The target was a phage tail terminator-like protein from Pseudomonas.

Target sequence: MSELFNVRAALRQRLLQVAGLPTGHAWENEGYDPTPGTPWLKEKLMPASTTVASFGSNGASDGLLRDDGVWQITVFYPAGKGTKAAEQMASAICQAFRPGLSGFMTYGETTVVSRKAQAGPAMPEPDWYGIPISVTYYLHRPNS

Starting binder, a 63-residue minibinder: MTLDDVEAKLRELAAEHPEKLLAVASVYLIYENVRYVAKEEGRGMTEEERAFFAGEIEKIRAA

Structure prediction before any mutation:
């Protein structure tokens, strides 16, 4: 079982709980054709680094690794209809992944922590107004 | 129980129960995140946060 799959699954489960989430979902490497006029989103998992975890019974070498990465969600709303719906959804997603006590998600044996969720500059496309949201995540896993 | 107390108990559990290391380390990541927010807001733990960590520590001891 891949840690990457569990990371994506944990993050996806939290995203799907956001009230009013766009109903069109372009999950990474799955086919999806947007319906004109219907808001949609896509996501991409971007693993960044693996280091020896700083926590353990004898320090960093106790069989734990730390993975860090970014999960990017882009929400798309119909072009030419202002920015409000996309901006409100981006804010709700950022709130769903806020750091603190509610900033962890579990799938299987994997606990993923979100440290930061930040909306980026709009990404216009011919028929769509898109806002990317970057969720910075990390987790521990066995070094075995 | 303070933020420092939570860290101390988690490190103690990891040292005393190396077979539970992944479980303890997972709670430690949540703790780091909570500590970060508390420091940014200039406060200690809330009652909810305190209860969460007390509960997680007990779950690990009992497992």
């Amino acid at each position: 079982m891949s840690e990457l799959f569990n990371v994506r699954a944990a993050l996806r489960q939290r995203l799907l709980q956001v009230a009013g989430l766009p109903t069109g979902h372009a999950w990474e490497n799955e086919g999806y054709d947007p319906t004109p006029g219907t808001p949609w989103l896509k996501e991409k998992l971007m693993p960044a680094s693996t280091t020896v975890a700083s926590f353990g019974s004898n320090g960093a070498s106790d069989g734990l690794l730390r993975d860090d990465g970014v999960w990017q969600i882009t929400v798309f709303y119909p072009a030419g209809k202002g920015t409000k719906a996309a901006e409100q959804m981006a804010s709700a997603i950022c709130q769903a992944f806020r750091p603190g006590l509610s900033g962890f998600m579990t799938y299987g044996e994997t606990t993923v922590v979100s440290r930061k969720a930040q909306a980026g500059p709009a990404m216009p496309e011919p028929d769509w107004y898109g806002i990317p949201i970057s969720v910075t995540y990390y987790l521990h896993r066995p070094n075995s | 129980m303070t933020l420092d107390d939570v860290e101390a108990k988690l490190r103690e559990l990891a040292a005393e129960h190396p077979e539970k290391l992944l479980a303890v380390a997972s709670v430690y990541l949540i703790y780091e995140n909570v500590r970060y927010v508390a420091k940014e807001e200039g406060r200690g733990m809330t009652e909810e946060e305190r209860a969460f960590f007390a509960g997680e520590i007990e779950k690990i001891r009992a497992a």

Every structure and binding outcome here was predicted, and none came from an experiment.

## Variant 1: V37I

V37I was predicted to diminish binding, so the starting design remained the baseline. Val37, on binder helix 2, had rested against the target's Pro99 and Gly100, whereas isoleucine touched only Pro99. The extra carbon may have fitted this loop less snugly.

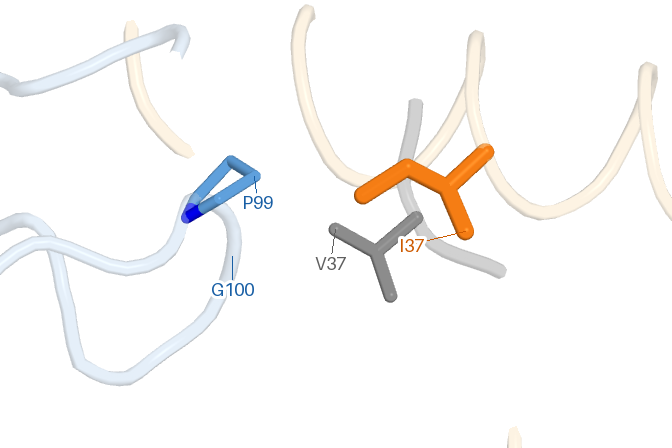
V37I beside target Pro99 and Gly100, with the old side chain gray, the new one orange and target residues blue. Throughout, dashed lines are the polar contacts of just the one model drawn; a bond that most other predictions lack is treated as absent in the text.

## Variant 2: R11K/L22D/L29K

With R11K/L22D/L29K, the modelled interface deteriorated sharply, and the binder could not be placed reliably. Arg11 on helix 1 had touched target Phe55. On helix 2, Leu22 had met target His140 and Pro142, and Leu29 had covered the strand from Tyr138 to His140. Burying charges in place of two leucines was a plausible cost, though no change was tested alone.

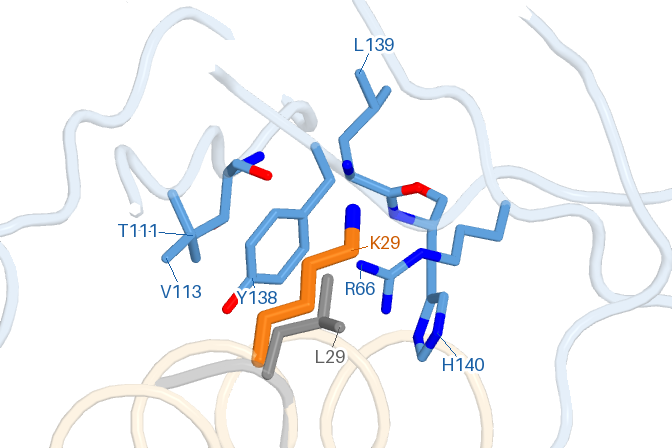
L29K, overlaid on the baseline pose, near target Arg66, Thr111, Val113 and Tyr138 to His140.

## Variant 3: A14K

A14K was predicted to boost binding and became the baseline. Ala14 on helix 1 had simply touched target Phe55. Lysine kept that contact, hydrogen-bonded to the target's Phe55 backbone and Ser57, and formed a salt bridge with its Asp62. The gain probably came from reaching polar partners unavailable to a methyl group.

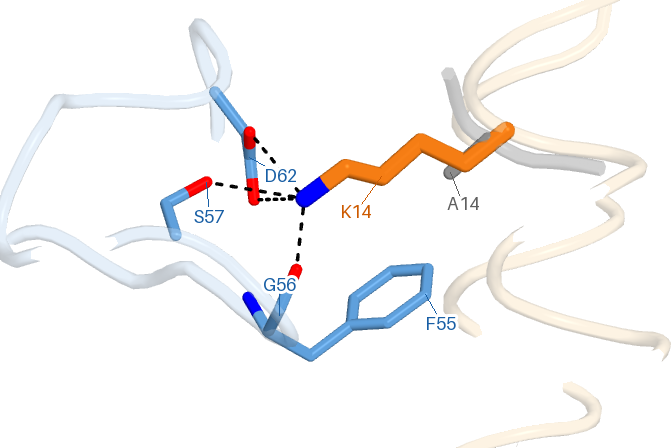
A14K beside target Phe55, Gly56, Ser57 and Asp62.

## Variant 4: K14F/L22T/Y36E

K14F/L22T/Y36E greatly diminished predicted binding and left no dependable bound model. Phenylalanine could not supply the polar bonds of binder Lys14, and threonine offered less nonpolar surface than Leu22 to target His140 and Pro142. Binder Tyr36 had no consistent contact in this baseline. The three effects could not be separated.

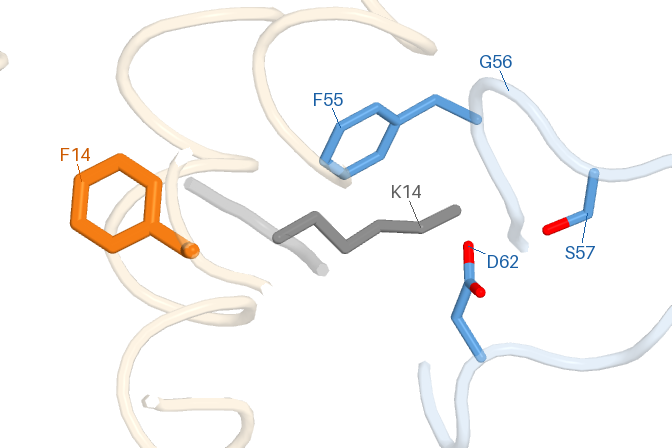
K14F, overlaid on the baseline pose, near target Phe55, Gly56, Ser57 and Asp62.

## Variant 5: R11S/K14L/E49R

The modelled interface deteriorated severely under R11S/K14L/E49R, and the binder's position became uncertain. Arg11 had touched target Gly56, Lys14 had bonded to the same loop, and Glu49 on helix 3 had leaned on target Leu101. Losing the lysine's bonds may have contributed, but both ends of the interface changed together.

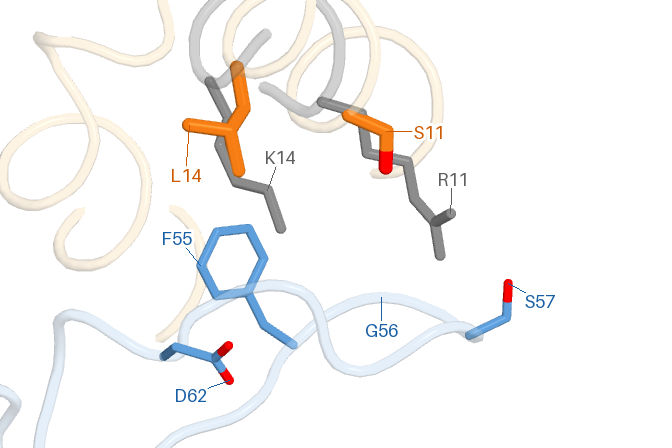
K14L and R11S near target Phe55, Gly56, Ser57 and Asp62.

## Variant 6: K14R

K14R left predicted binding about the same, and the baseline kept lysine. Arginine retained the packing and backbone hydrogen bond with target Phe55 but lost the links to Ser57 and Asp62. This suggested that the salt bridge was dispensable and that the shared interactions with Phe55 mattered more.

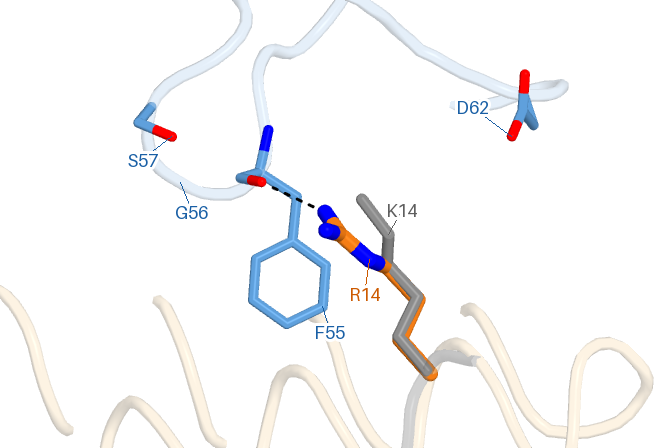
K14R beside target Phe55, Gly56, Ser57 and Asp62.

## Variant 7: S26Q/L29A/E32V

With S26Q/L29A/E32V, the modelled interface improved, and all three helix 2 changes entered the baseline. Gln26 kept serine's contact with target Thr111 and added a hydrogen bond to the Glu109 backbone. Ala29 covered less surface than leucine, but its backbone hydrogen-bonded to target Tyr138 and His140, perhaps because a smaller side chain let the helix settle closer. Val32, like the glutamate it replaced, only grazed the target.

Elsewhere, the hydrogen bond to the target's Phe55 backbone passed from binder Lys14 to Arg11, and binder Ala25 lost its bond to target His140. No single change could be credited.

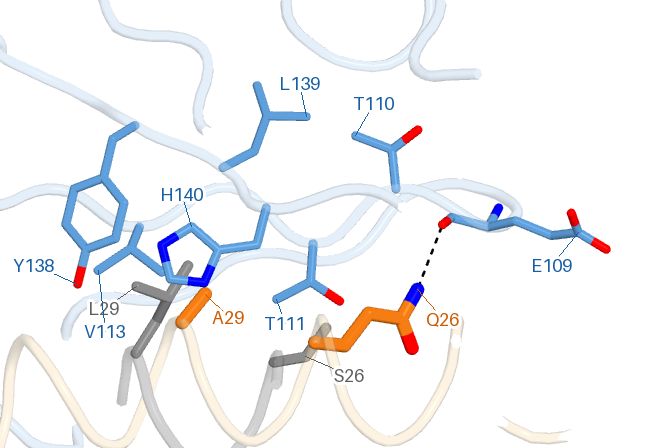
L29A and S26Q near target Glu109 to Thr111, Val113 and Tyr138 to His140.

## Variant 8: V37N

V37N was predicted to diminish binding greatly, with no convincing complex. Binder Val37 had lain against target Pro99 and Gly100, where a polar amide was probably a poor substitute. Together with V37I, this pointed to a preference for a compact nonpolar side chain.

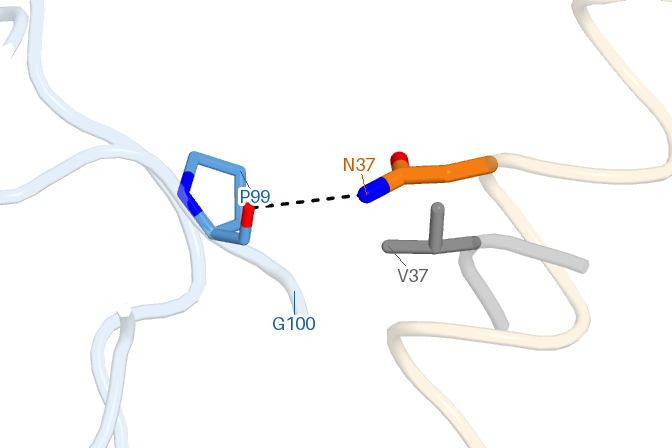
V37N beside target Pro99 and Gly100.

## Variant 9: Y28R/N33D/V34Y

Y28R/N33D/V34Y made the modelled interface deteriorate drastically, leaving the binding mode unresolved. On helix 2, Tyr28 had contacted target Phe55 and His140, and Val34 had met target Leu101. Asn33 had nestled against target Pro99 and Val113 and hydrogen-bonded to the Ser114 backbone. Aspartate lacks the amide's hydrogen-bond donor, a possible cause, although the new charge at 28 or bulk at 34 could also have hurt.

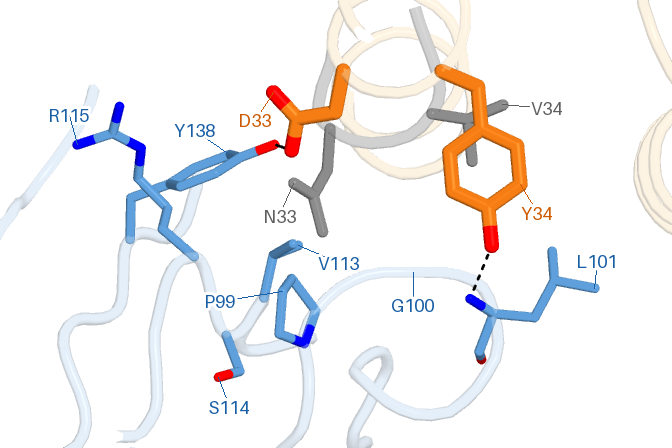
N33D and V34Y near target Pro99 to Leu101, Val113 to Arg115 and Tyr138.

## Variant 10: L21W/N33V/F52L

Predicted binding diminished steeply with L21W/N33V/F52L, and no trustworthy placement emerged. Binder Leu21 had touched target Leu64 and Pro142, while Phe52 on helix 3 had covered target Leu101 and Phe104. Tryptophan may have crowded the first patch and leucine underfilled the second, and valine could not reproduce the side-chain hydrogen bonding of binder Asn33.

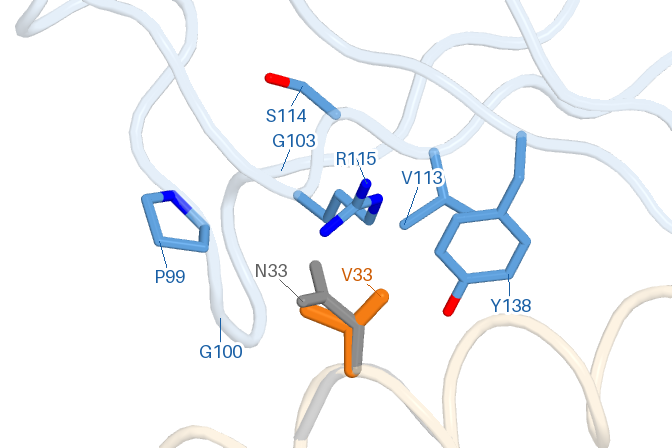
N33V, overlaid on the baseline pose, near target Pro99, Gly100, Val113, Ser114 and Tyr138.

## Variant 11: Q26M/V32L/N33D

Q26M/V32L/N33D was expected to diminish binding heavily and gave no reliable bound structure. It removed the binder amides that had bonded to the target backbone at Glu109 and Ser114, and enlarged the marginally contacting residue 32. Loss of those bonds was a reasonable explanation, though neither was isolated.

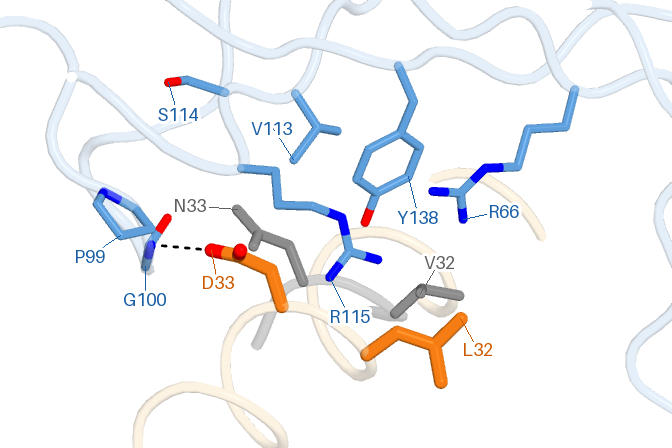
N33D and V32L near target Arg66, Pro99, Gly100, Val113 to Arg115 and Tyr138.

## Variant 12: L10M/N33S/E48K

The modelled interface deteriorated greatly with L10M/N33S/E48K. Ser33 hydrogen-bonded to the target's Gly100 backbone but lost asparagine's contacts with Pro99, Val113, Ser114 and Tyr138. On helix 1, Met10 gave up a faint contact with target Phe55, and Arg11 lost its hydrogen bond there. Lys48 on helix 3 still touched target Leu101. Position 33 lost the most, making it the likeliest contributor.

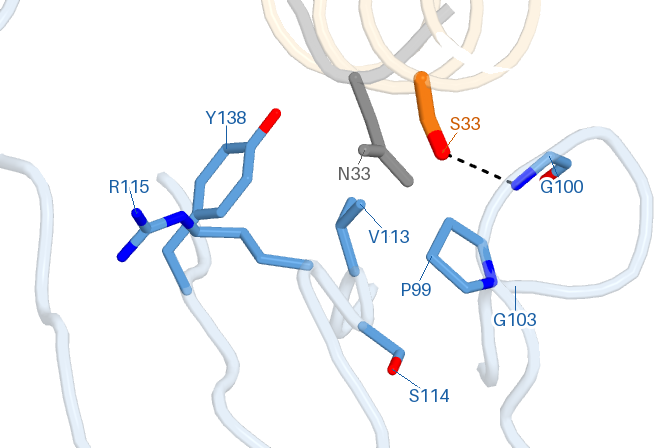
N33S near target Pro99, Gly100, Val113, Ser114 and Tyr138.

## Variant 13: V24I

After V24I, predicted binding was essentially unchanged, and valine stayed in the baseline. Both side chains reached from helix 2 to target Phe55, so this site apparently tolerated an extra carbon without benefiting from it.

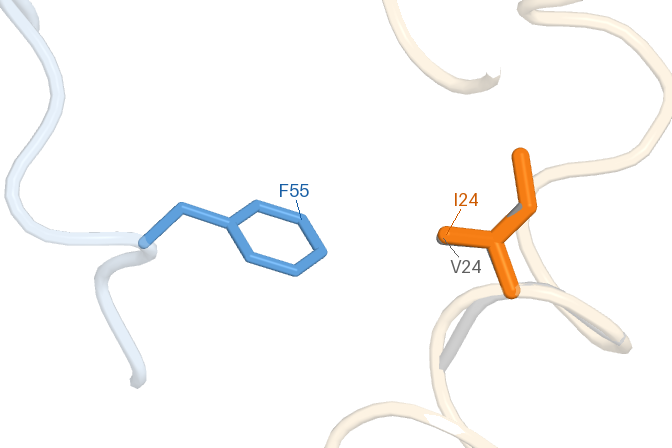
V24I beside target Phe55.

## Variant 14: L22S/A29L/I30V

L22S/A29L/I30V strongly diminished predicted binding, and the binder's placement was in doubt. Leu22 had contacted target Glu109 and Pro142, and Ile30 had met target Phe104 and Thr111, so shortening both probably cost packing. Leucine at 29 may also have disrupted the backbone bonds to target Tyr138 and His140, although earlier baselines had accommodated it.

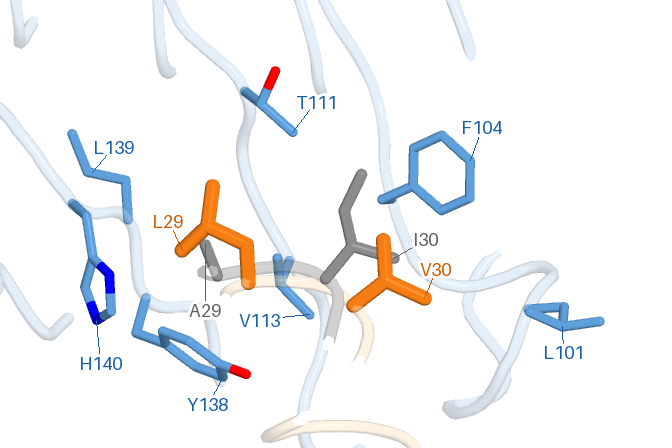
A29L and I30V near target Leu101, Phe104, Thr111, Val113 and Tyr138 to His140.

## Variant 15: A25T/Y28Q/E49I

Under A25T/Y28Q/E49I, the modelled interface deteriorated badly and the binder shifted. Gln28 lost tyrosine's contacts with target Phe55 and His140. Thr25 kept target Leu64 and His140 but not Arg141, and Ile49 only brushed target Leu101. Binder Arg11 and Lys14 also parted from Phe55. The aromatic ring may have helped seat the binder, though added bulk at 25 could equally have moved it.

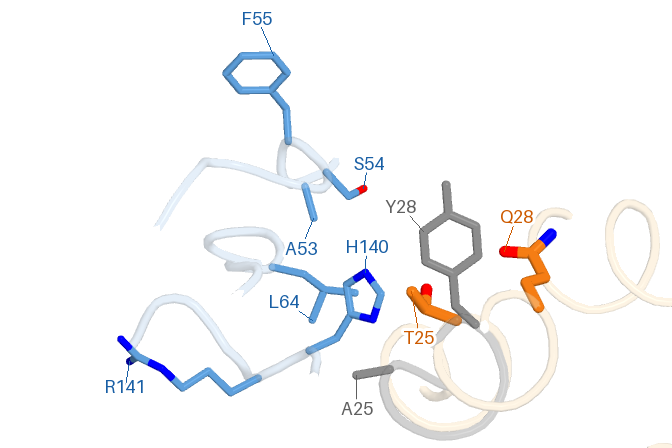
A25T and Y28Q near target Ala53 to Phe55, Leu64, His140 and Arg141.

## Variant 16: K14A/A23P/Y36M

K14A/A23P/Y36M was predicted to boost binding and became the baseline. Where Tyr36 had made no consistent contact, the flexible Met36 reached from helix 2 to target Pro99 and Arg115, a plausible but unproven source of the gain. Ala14 still touched target Phe55, and lysine may have become expendable after losing its hydrogen bond in variant 7. Neither residue at 23 steadily touched the target, so contacts did not explain any effect of proline.

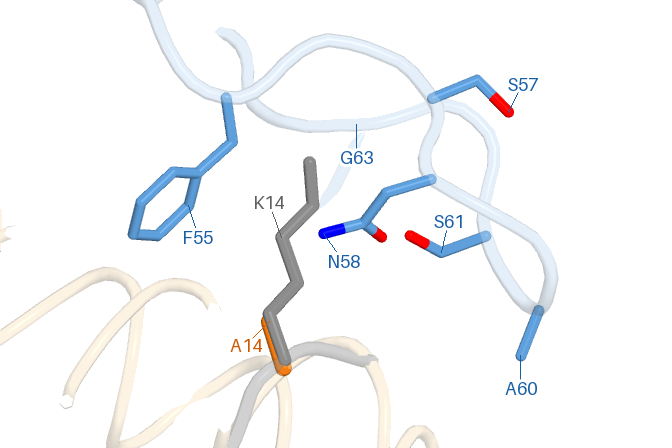
K14A near target Phe55, Ser57, Asn58, Ala60, Ser61 and Gly63.

## The resulting design

Variant 16 was the best overall. It carried A23P/S26Q/L29A/E32V/Y36M relative to the start, and its confidently modelled interface was greatly improved over the original.

Final sequence: MTLDDVEAKLRELAAEHPEKLLPVAQVYAIYVNVRMVAKEEGRGMTEEERAFFAGEIEKIRAA

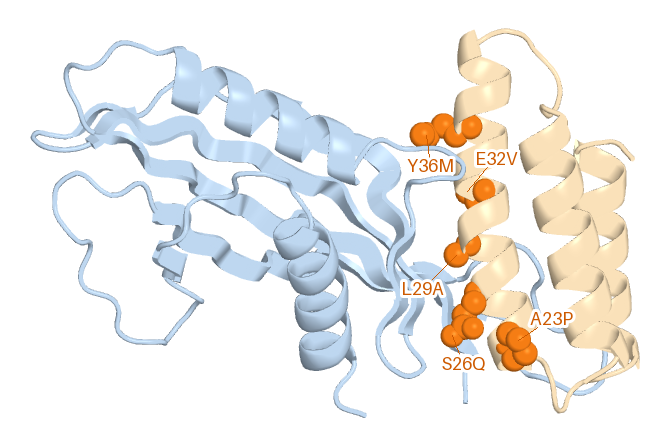
The final complex, with the target pale blue, the binder pale orange and side chains that differ from the start as orange spheres.

## What the predictions favored

The predictions favored an interface carried by binder helix 2, with small residues at 25 and 29 facing the target's His140 strand and amides at 26 and 33 bonding to target backbone. Nonpolar packing came from binder Leu21, Leu22, Ile30, Val34, Met36 and Val37. Target Phe55 was surrounded by the binder's aromatic Tyr28, valine or isoleucine at 24, and helix 1 positions 10, 11 and 14. Lysine or arginine at 14 helped in one setting, while alanine sufficed in another. From helix 3, Glu48, Glu49 and Phe52 covered target Leu101.

The clearest thing to avoid was a larger or polar residue at binder position 37, where isoleucine and asparagine each diminished predicted binding on their own. The predictions also disfavored every variant that replaced Asn33 or Tyr28, or made Leu22 polar, although those changes always came with others.